# A helical minibinder and its target, edit by edit

We start with a helical minibinder of 92 residues, set against a dinitrogenase iron-molybdenum cofactor biosynthesis domain-containing protein from Prolixibacteraceae.

The target sequence: MIAISATDKKLTAPMDLRFGRAPYFFISDGEESRFIVNPYCHEETDVAPRVVKLLSEAKVDKLITGEVGPKAHTSLYKNRIQIIMLDEERIKISQVLRKIKF

The starting binder: SIREELRKFMIETMERVRAKLLKAGKGDDAAKVKALTDKLKAGDYDAIAQSMDLVDNSDTLTKIFYEALEDMGGDGAANARFTRLAAAHFMN

This is the structural model for those sequences.
């Protein structure tokens, strides 16, 4: 299962360069695909570990996103989630799917 | 097949996009959309990615594309179907 941090629940939406503050995640295994809401993106504390738990429970093993902080990196590593970091502004979810081999 | 389902779905969506562009007086954009829709109708699968490139590179077309999806199936149903078909096509 892969996840992509998303600014909106649309394939033509930009990937969100933020991990924990992204309002949505695109989730797919290549056959089934959906967007999920990130309920923690506006929380004041403990955002990263809660978001990592959300992705782990969705059985995500690869995350495509922008930057991750040290706490997020540690939590993703502990949950065996590989990180693919892209710093390209305004790259769309649909473009990530065509560019990255999963 | 996924790409046949997506091709047909894109034809329906892009025809609605063209109609909305014409109503908005955006004839130049409508002509671009028609050219790609005609390729889709002729069975050209490369026009799927070309249509997505056109939409992805225009804020106006992105907005109208998702308005057309809502007309095809409210409460996000058409967007969910588009997401499944397009993602499966591009990830394959």
């Amino acid at each position: 299962m892969i996840a992509i941090s998303a600014t909106d629940k649309k394939l033509t939406a930009p990937m969100d360069l933020r991990f924990g503050r992204a309002p949505y995640f695109f989730i797919s295994d290549g056959e089934e695909s959906r967007f999920i809401v990130n309920p923690y993106c506006h929380e004041e504390t403990d955002v990263a570990p809660r978001v990592v738990k959300l992705l782990s429970e969705a059985k995500v093993d690869k995350l495509i996103t922008g930057e991750v902080g040290p706490k997020a990196h540690t939590s993703l590593y502990k949950n065996r989630i590989q990180i693919i970091m892209l710093d390209e502004e305004r790259i769309k979810i649909s473009q990530v799917l065509r560019k990255i081999k999963f | 097949s996924i790409r046949e389902e997506l091709r047909k779905f894109m034809i329906e969506t892009m025809e609605r996009v063209r109609a909305k562009l014409l109503k908005a007086g955006k004839g130049d954009d409508a002509a671009k959309v028609k050219a790609l829709t005609d390729k889709l109708k002729a069975g050209d699968y490369d026009a799927i990615a070309q249509s997505m490139d056109l939409v992805d590179n225009s804020d106006t077309l992105t907005k109208i594309f998702y308005e057309a999806l809502e007309d095809m199936g409210g409460d996000g149903a058409a967007n969910a179907r588009f997401t499944r078909l397009a993602a499966a096509h591009f990830m394959n």

The binder's fifth helix lies along a largely hydrophobic surface. Its Phe82, Thr83 and Ala87 cover a patch formed by target Leu11, Phe26 and Phe35, while its Phe90 and Met91 sit around target Leu97. From helix 3, binder Asp53 and Asp56 form salt bridges with target Arg98, and from helix 4, Tyr66 meets the target loop running from Lys10 to Thr12.

Every structure and every gain or loss in binding here comes from computation, with no measurement to confirm it. We compare each mutant with the baseline, the best design so far.

## Thr83Glu

With Thr83Glu, the binder is predicted to bind far more weakly. On helix 5, threonine touches target Leu11, Phe26 and Phe35. Glutamate loses Phe26, and binder Asn79 loses its hydrogen bond to the backbone of target Lys9. Placing a charge against this oily patch is probably costly, and new contacts with target Lys92 and Asp29 elsewhere do not compensate.

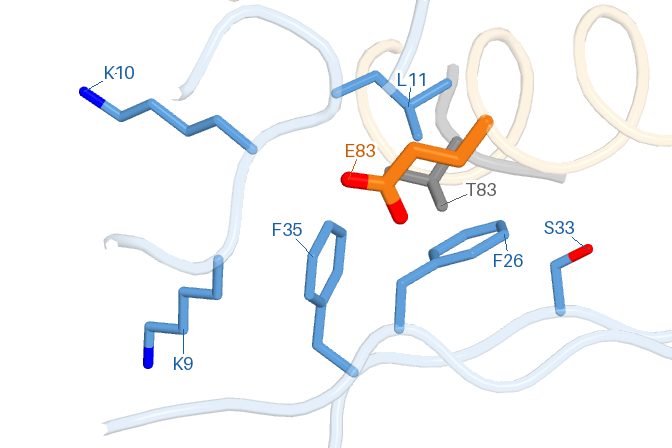
Thr83Glu near target Leu11, Phe26 and Phe35, with the old side chain gray, the new one orange and target residues blue. Only one of the repeated predictions is pictured each time, with dashes for its possible hydrogen bonds; the discussion ignores those that don't recur across predictions.

## Phe90Val

Phe90Val makes a much poorer predicted binder. Valine, near the end of helix 5, still reaches target Leu97 and Arg98, but it presumably covers them less well than an aromatic ring. Farther away, binder Asp59 loses its salt bridge to target Arg90, and binder Tyr66 stops hydrogen bonding with target Thr12.

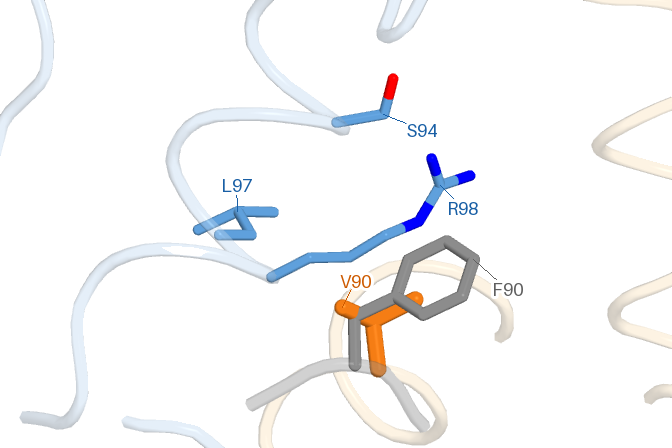
Phe90Val beside target Ser94, Leu97 and Arg98.

## Thr83Leu

Predicted affinity decreases sharply with Thr83Leu. Leucine looks like a natural match for the patch: it keeps threonine's partners and adds target Ser33. However, binder Asn79 again lets go of the target Lys9 backbone, and binder Tyr66 loses its bond to the backbone of target Thr12. Accommodating leucine may disturb the hold on that loop.

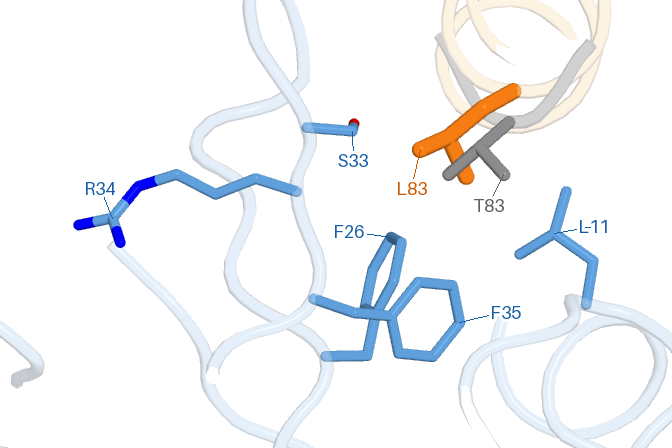
Thr83Leu among target Leu11, Phe26, Ser33 and Phe35.

## Ala88Leu

For Ala88Leu, the predicted effect is negative. This helix 5 alanine only grazes target Gly30, whereas leucine rests against target Glu31. A charged loop residue likely offers little reward for a larger hydrophobic group, so the starting design remains our baseline.

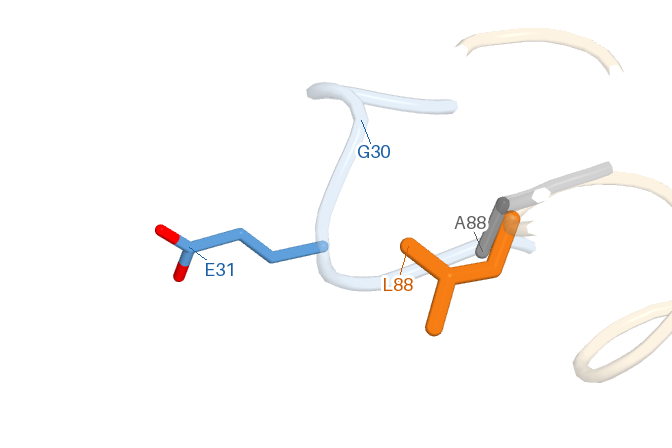
Ala88Leu next to target Gly30 and Glu31.

## Ala87Trp

Ala87Trp leaves predicted binding far weaker. Alanine's methyl group sits directly against target Phe26, in the midst of the helix 5 contact surface. The mutant cannot be placed reliably on the target, so we cannot read its contacts. A reasonable inference is that tryptophan is too large for the space.

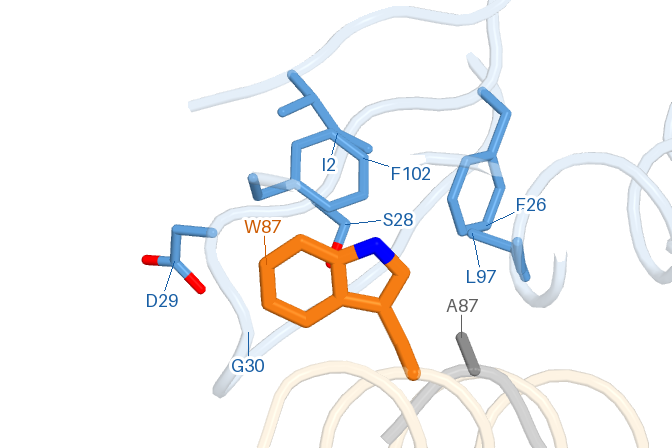
Ala87Trp with target residues including Ile2, Phe26, Leu97 and Phe102.

## Asp53Glu

The Asp53Glu mutant is predicted to bind more tightly. Before and after, this helix 3 position forms a salt bridge with target Arg98. Glutamate carries the same charge on a chain one methylene longer, which may let it meet the arginine more comfortably. We carry Glu53 forward in the new baseline.

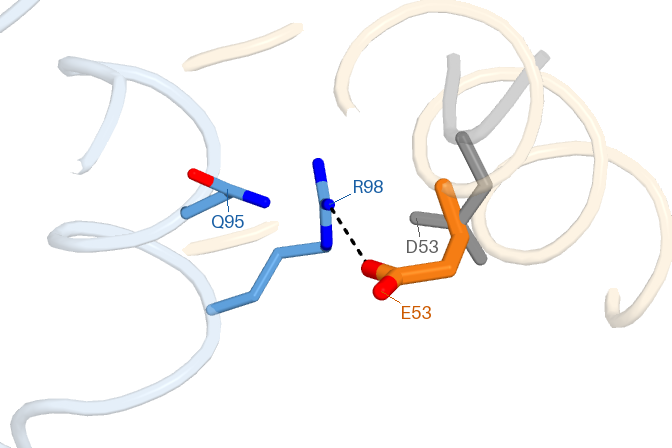
Asp53Glu alongside target Gln95 and Arg98.

## Asn79Gln

Asn79Gln has a strongly negative predicted effect. Glutamine preserves the hydrogen bond to the target Lys9 backbone, yet binder Thr83, a turn along helix 5, loses touch with target Phe26 and Phe35. Perhaps keeping that bond with a longer side chain nudges the helix away from the aromatic patch.

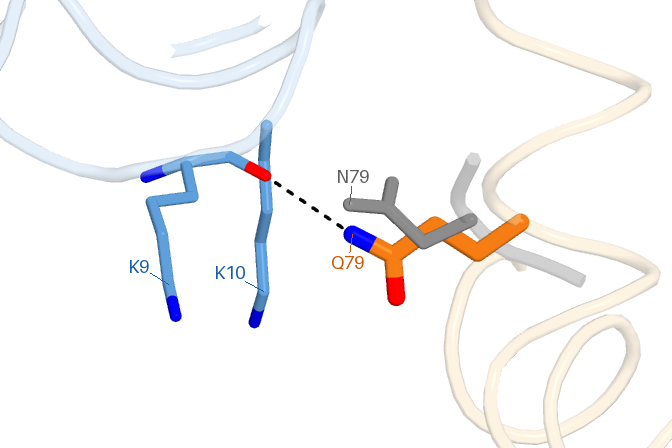
Asn79Gln by target Lys9 and Lys10.

## Thr83Glu on the Glu53 baseline

Added to this baseline, Thr83Glu again gives a much poorer predicted binder. Contact with target Phe26 disappears, as do the hydrogen bonds from binder Asn79 and Asn92 to the backbones of target Lys9 and Gly30, respectively. Binder Met91 picks up target Asp29, but the repeated result suggests that glutamate fits badly in either background.

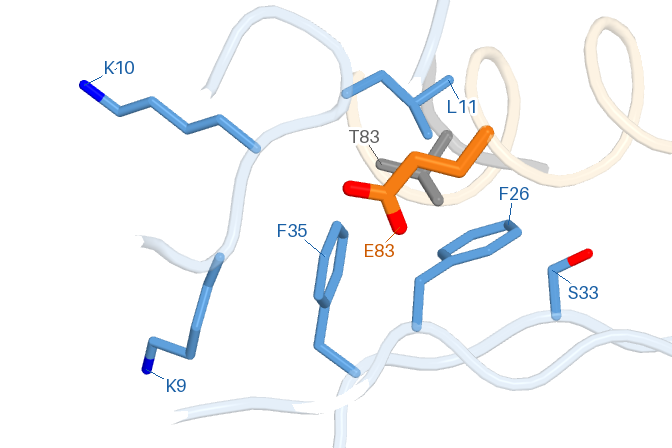
Thr83Glu with target Lys9, Leu11, Phe26 and Phe35.

## Ala86Tyr

With Ala86Tyr, predicted affinity increases. The helix 5 alanine hardly reaches target Leu11. Tyrosine lies against target Leu11, Ser94 and Leu97, and hydrogen bonds to target Arg98 and the Ser94 backbone. It appears to fill unused space, with a ring for the hydrophobic surface and a hydroxyl for the polar rim. Tyr86 joins Glu53 in the baseline.

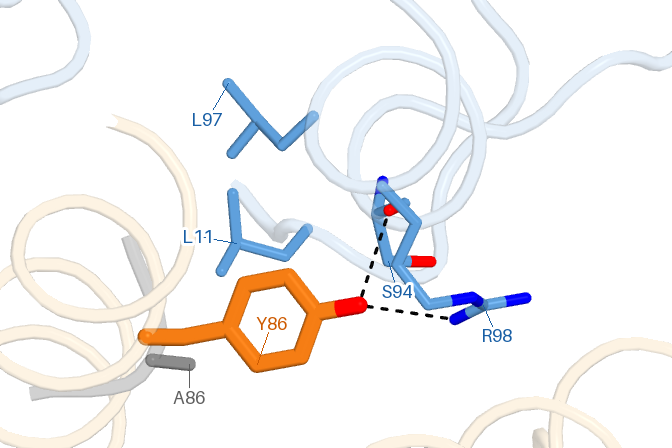
Ala86Tyr amid target Leu11, Ser94, Leu97 and Arg98.

## Glu53Lys

Reversing a charge with Glu53Lys makes predicted binding weaker. The salt bridge to target Arg98 gives way to a glancing contact between positive side chains. Binder Tyr66 gains contacts with target Leu11 and Thr12, but these seem insufficient to replace the lost attraction. We keep glutamate.

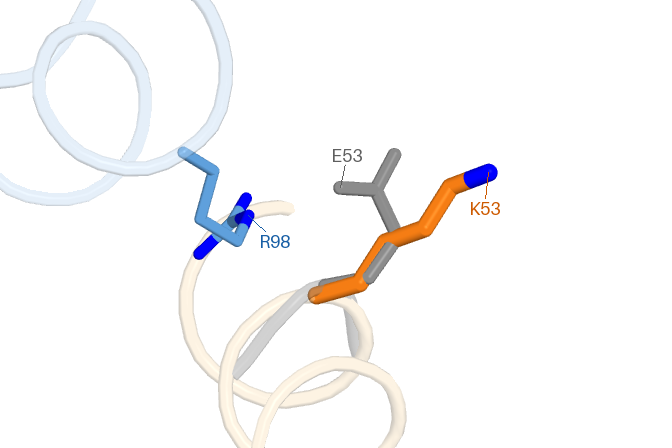
Glu53Lys opposite target Arg98.

## Phe9Tyr

The Phe9Tyr mutant is predicted to bind more weakly. This position lies in the binder's first helix, and neither ring makes lasting contact with the target. The interface contacts do not explain the result.

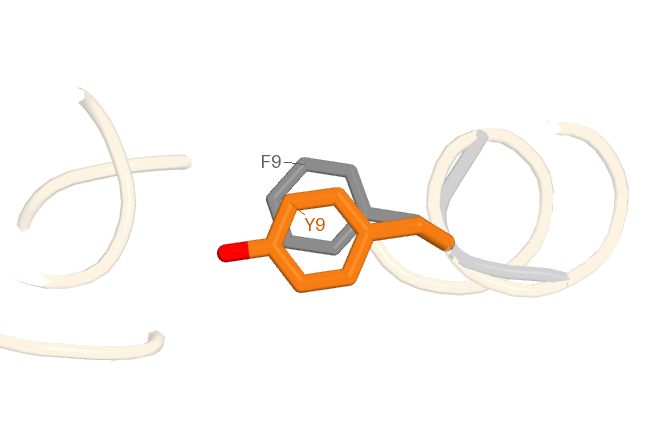
Phe9Tyr, with no target residue near enough to draw.

## Asn57Ile

Predicted affinity decreases with Asn57Ile. On helix 3, asparagine just brushes target Gln95, and isoleucine finds no consistent partner. Binder Phe90 also loses contact with target Leu97, so the cost may come from a shift in neighbouring packing.

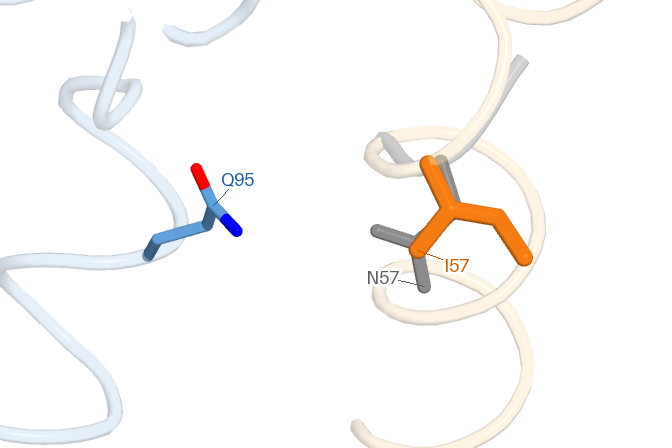
Asn57Ile near target Gln95.

## Phe65His

Phe65His gives a better predicted binder. Phenylalanine on helix 4 leans against target Thr12, while histidine scarcely meets it. A smaller, more polar ring might suit this spot beside a polar loop, but no new contact accounts for the gain. His65 enters the baseline alongside Glu53 and Tyr86.

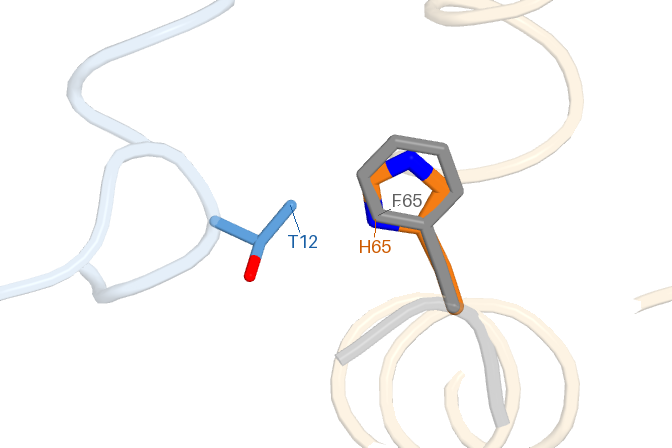
Phe65His beside target Thr12.

## Phe90Asp

With Phe90Asp, predicted binding is much weaker. Phenylalanine lies against target Leu97 and Arg98, and the mutant yields no trustworthy bound arrangement. We might imagine aspartate pairing with the arginine, but together with the valine result, this suggests that the position needs a broad hydrophobic surface.

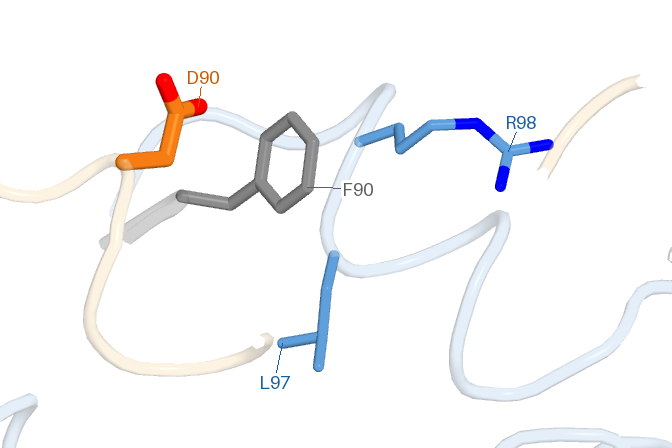
Phe90Asp laid onto the earlier design's pose, with target Leu97 and Arg98.

## Thr83Phe

Thr83Phe leaves predicted affinity about the same. The ring keeps target Leu11, Phe26 and Phe35 and extends to Ser33 and Arg34. Size alone therefore cannot explain the earlier losses at this position. Unlike glutamate and leucine, phenylalanine spares the hydrogen bond from binder Asn79, which may be why it is tolerated, though the baseline has also changed. Threonine stays.

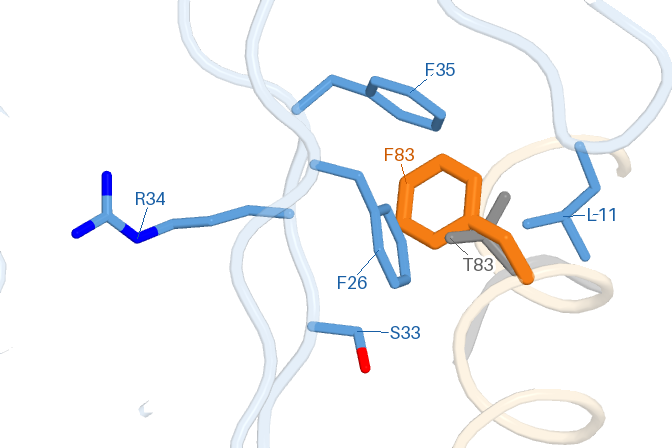
Thr83Phe among target Leu11, Phe26, Ser33, Arg34 and Phe35.

## Asp56Glu

The predicted effect of Asp56Glu is roughly neutral. Either acid on helix 3 touches target Lys92 and Gln95, makes a backbone hydrogen bond with Lys92, hydrogen bonds to Ser94 and forms a salt bridge with Arg98. Binder Thr62 loses its bond to target Lys92, and binder Phe90 its contact with target Leu97, at no evident net cost. We retain aspartate.

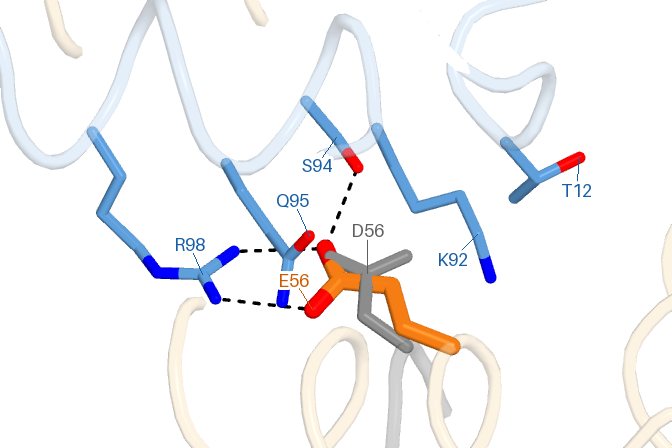
Asp56Glu with target Lys92, Ser94, Gln95 and Arg98.

## Asp53Glu/Phe65His/Ala86Tyr

The best design overall carries Asp53Glu/Phe65His/Ala86Tyr. It is predicted to bind far more tightly than the starting design, and its interface is modelled with confidence.

Its sequence: SIREELRKFMIETMERVRAKLLKAGKGDDAAKVKALTDKLKAGDYDAIAQSMELVDNSDTLTKIHYEALEDMGGDGAANARFTRLYAAHFMN

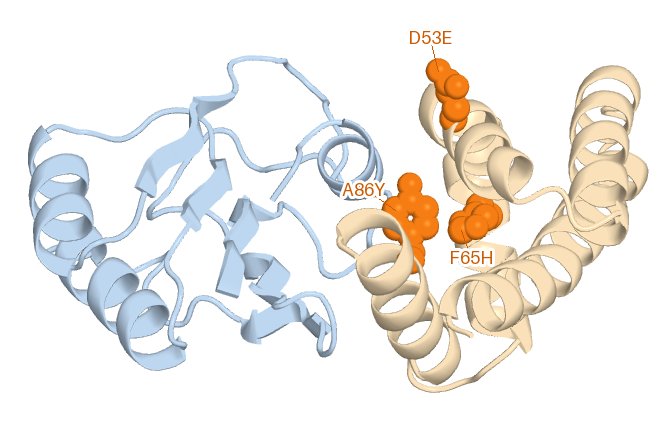
The final complex, with the target pale blue, the binder pale orange and the side chains changed by Asp53Glu/Phe65His/Ala86Tyr as orange spheres.

So what does this target want? The predictions favor a closely fitted helix across its hydrophobic surface. On the binder, that means Phe82 against target Leu11, a small residue at 87 over target Phe26, an aromatic ring at 90, and Met91 reaching target Ile2, Leu97 and Phe102. Tyrosine at 86 supplies both packing and hydrogen bonds. Position 83 accepts threonine or phenylalanine, with asparagine at 79 holding the target Lys9 backbone.

Around target Arg98, the predictions favor acids: either one at binder position 56, and glutamate at 53, although its salt bridge is not among the final model's steady contacts. They also prefer histidine to phenylalanine at 65, for reasons that remain unclear.

They argue against glutamate or leucine at 83, tryptophan at 87, valine or aspartate at 90, a longer amide at 79 and lysine at 53. Hydrophobic edits at the fringe positions 57 and 88 are also disfavored, as is tyrosine at 9. Above all, they favor adding contacts that suit the local chemistry while leaving the existing packing and backbone hydrogen bonds in place.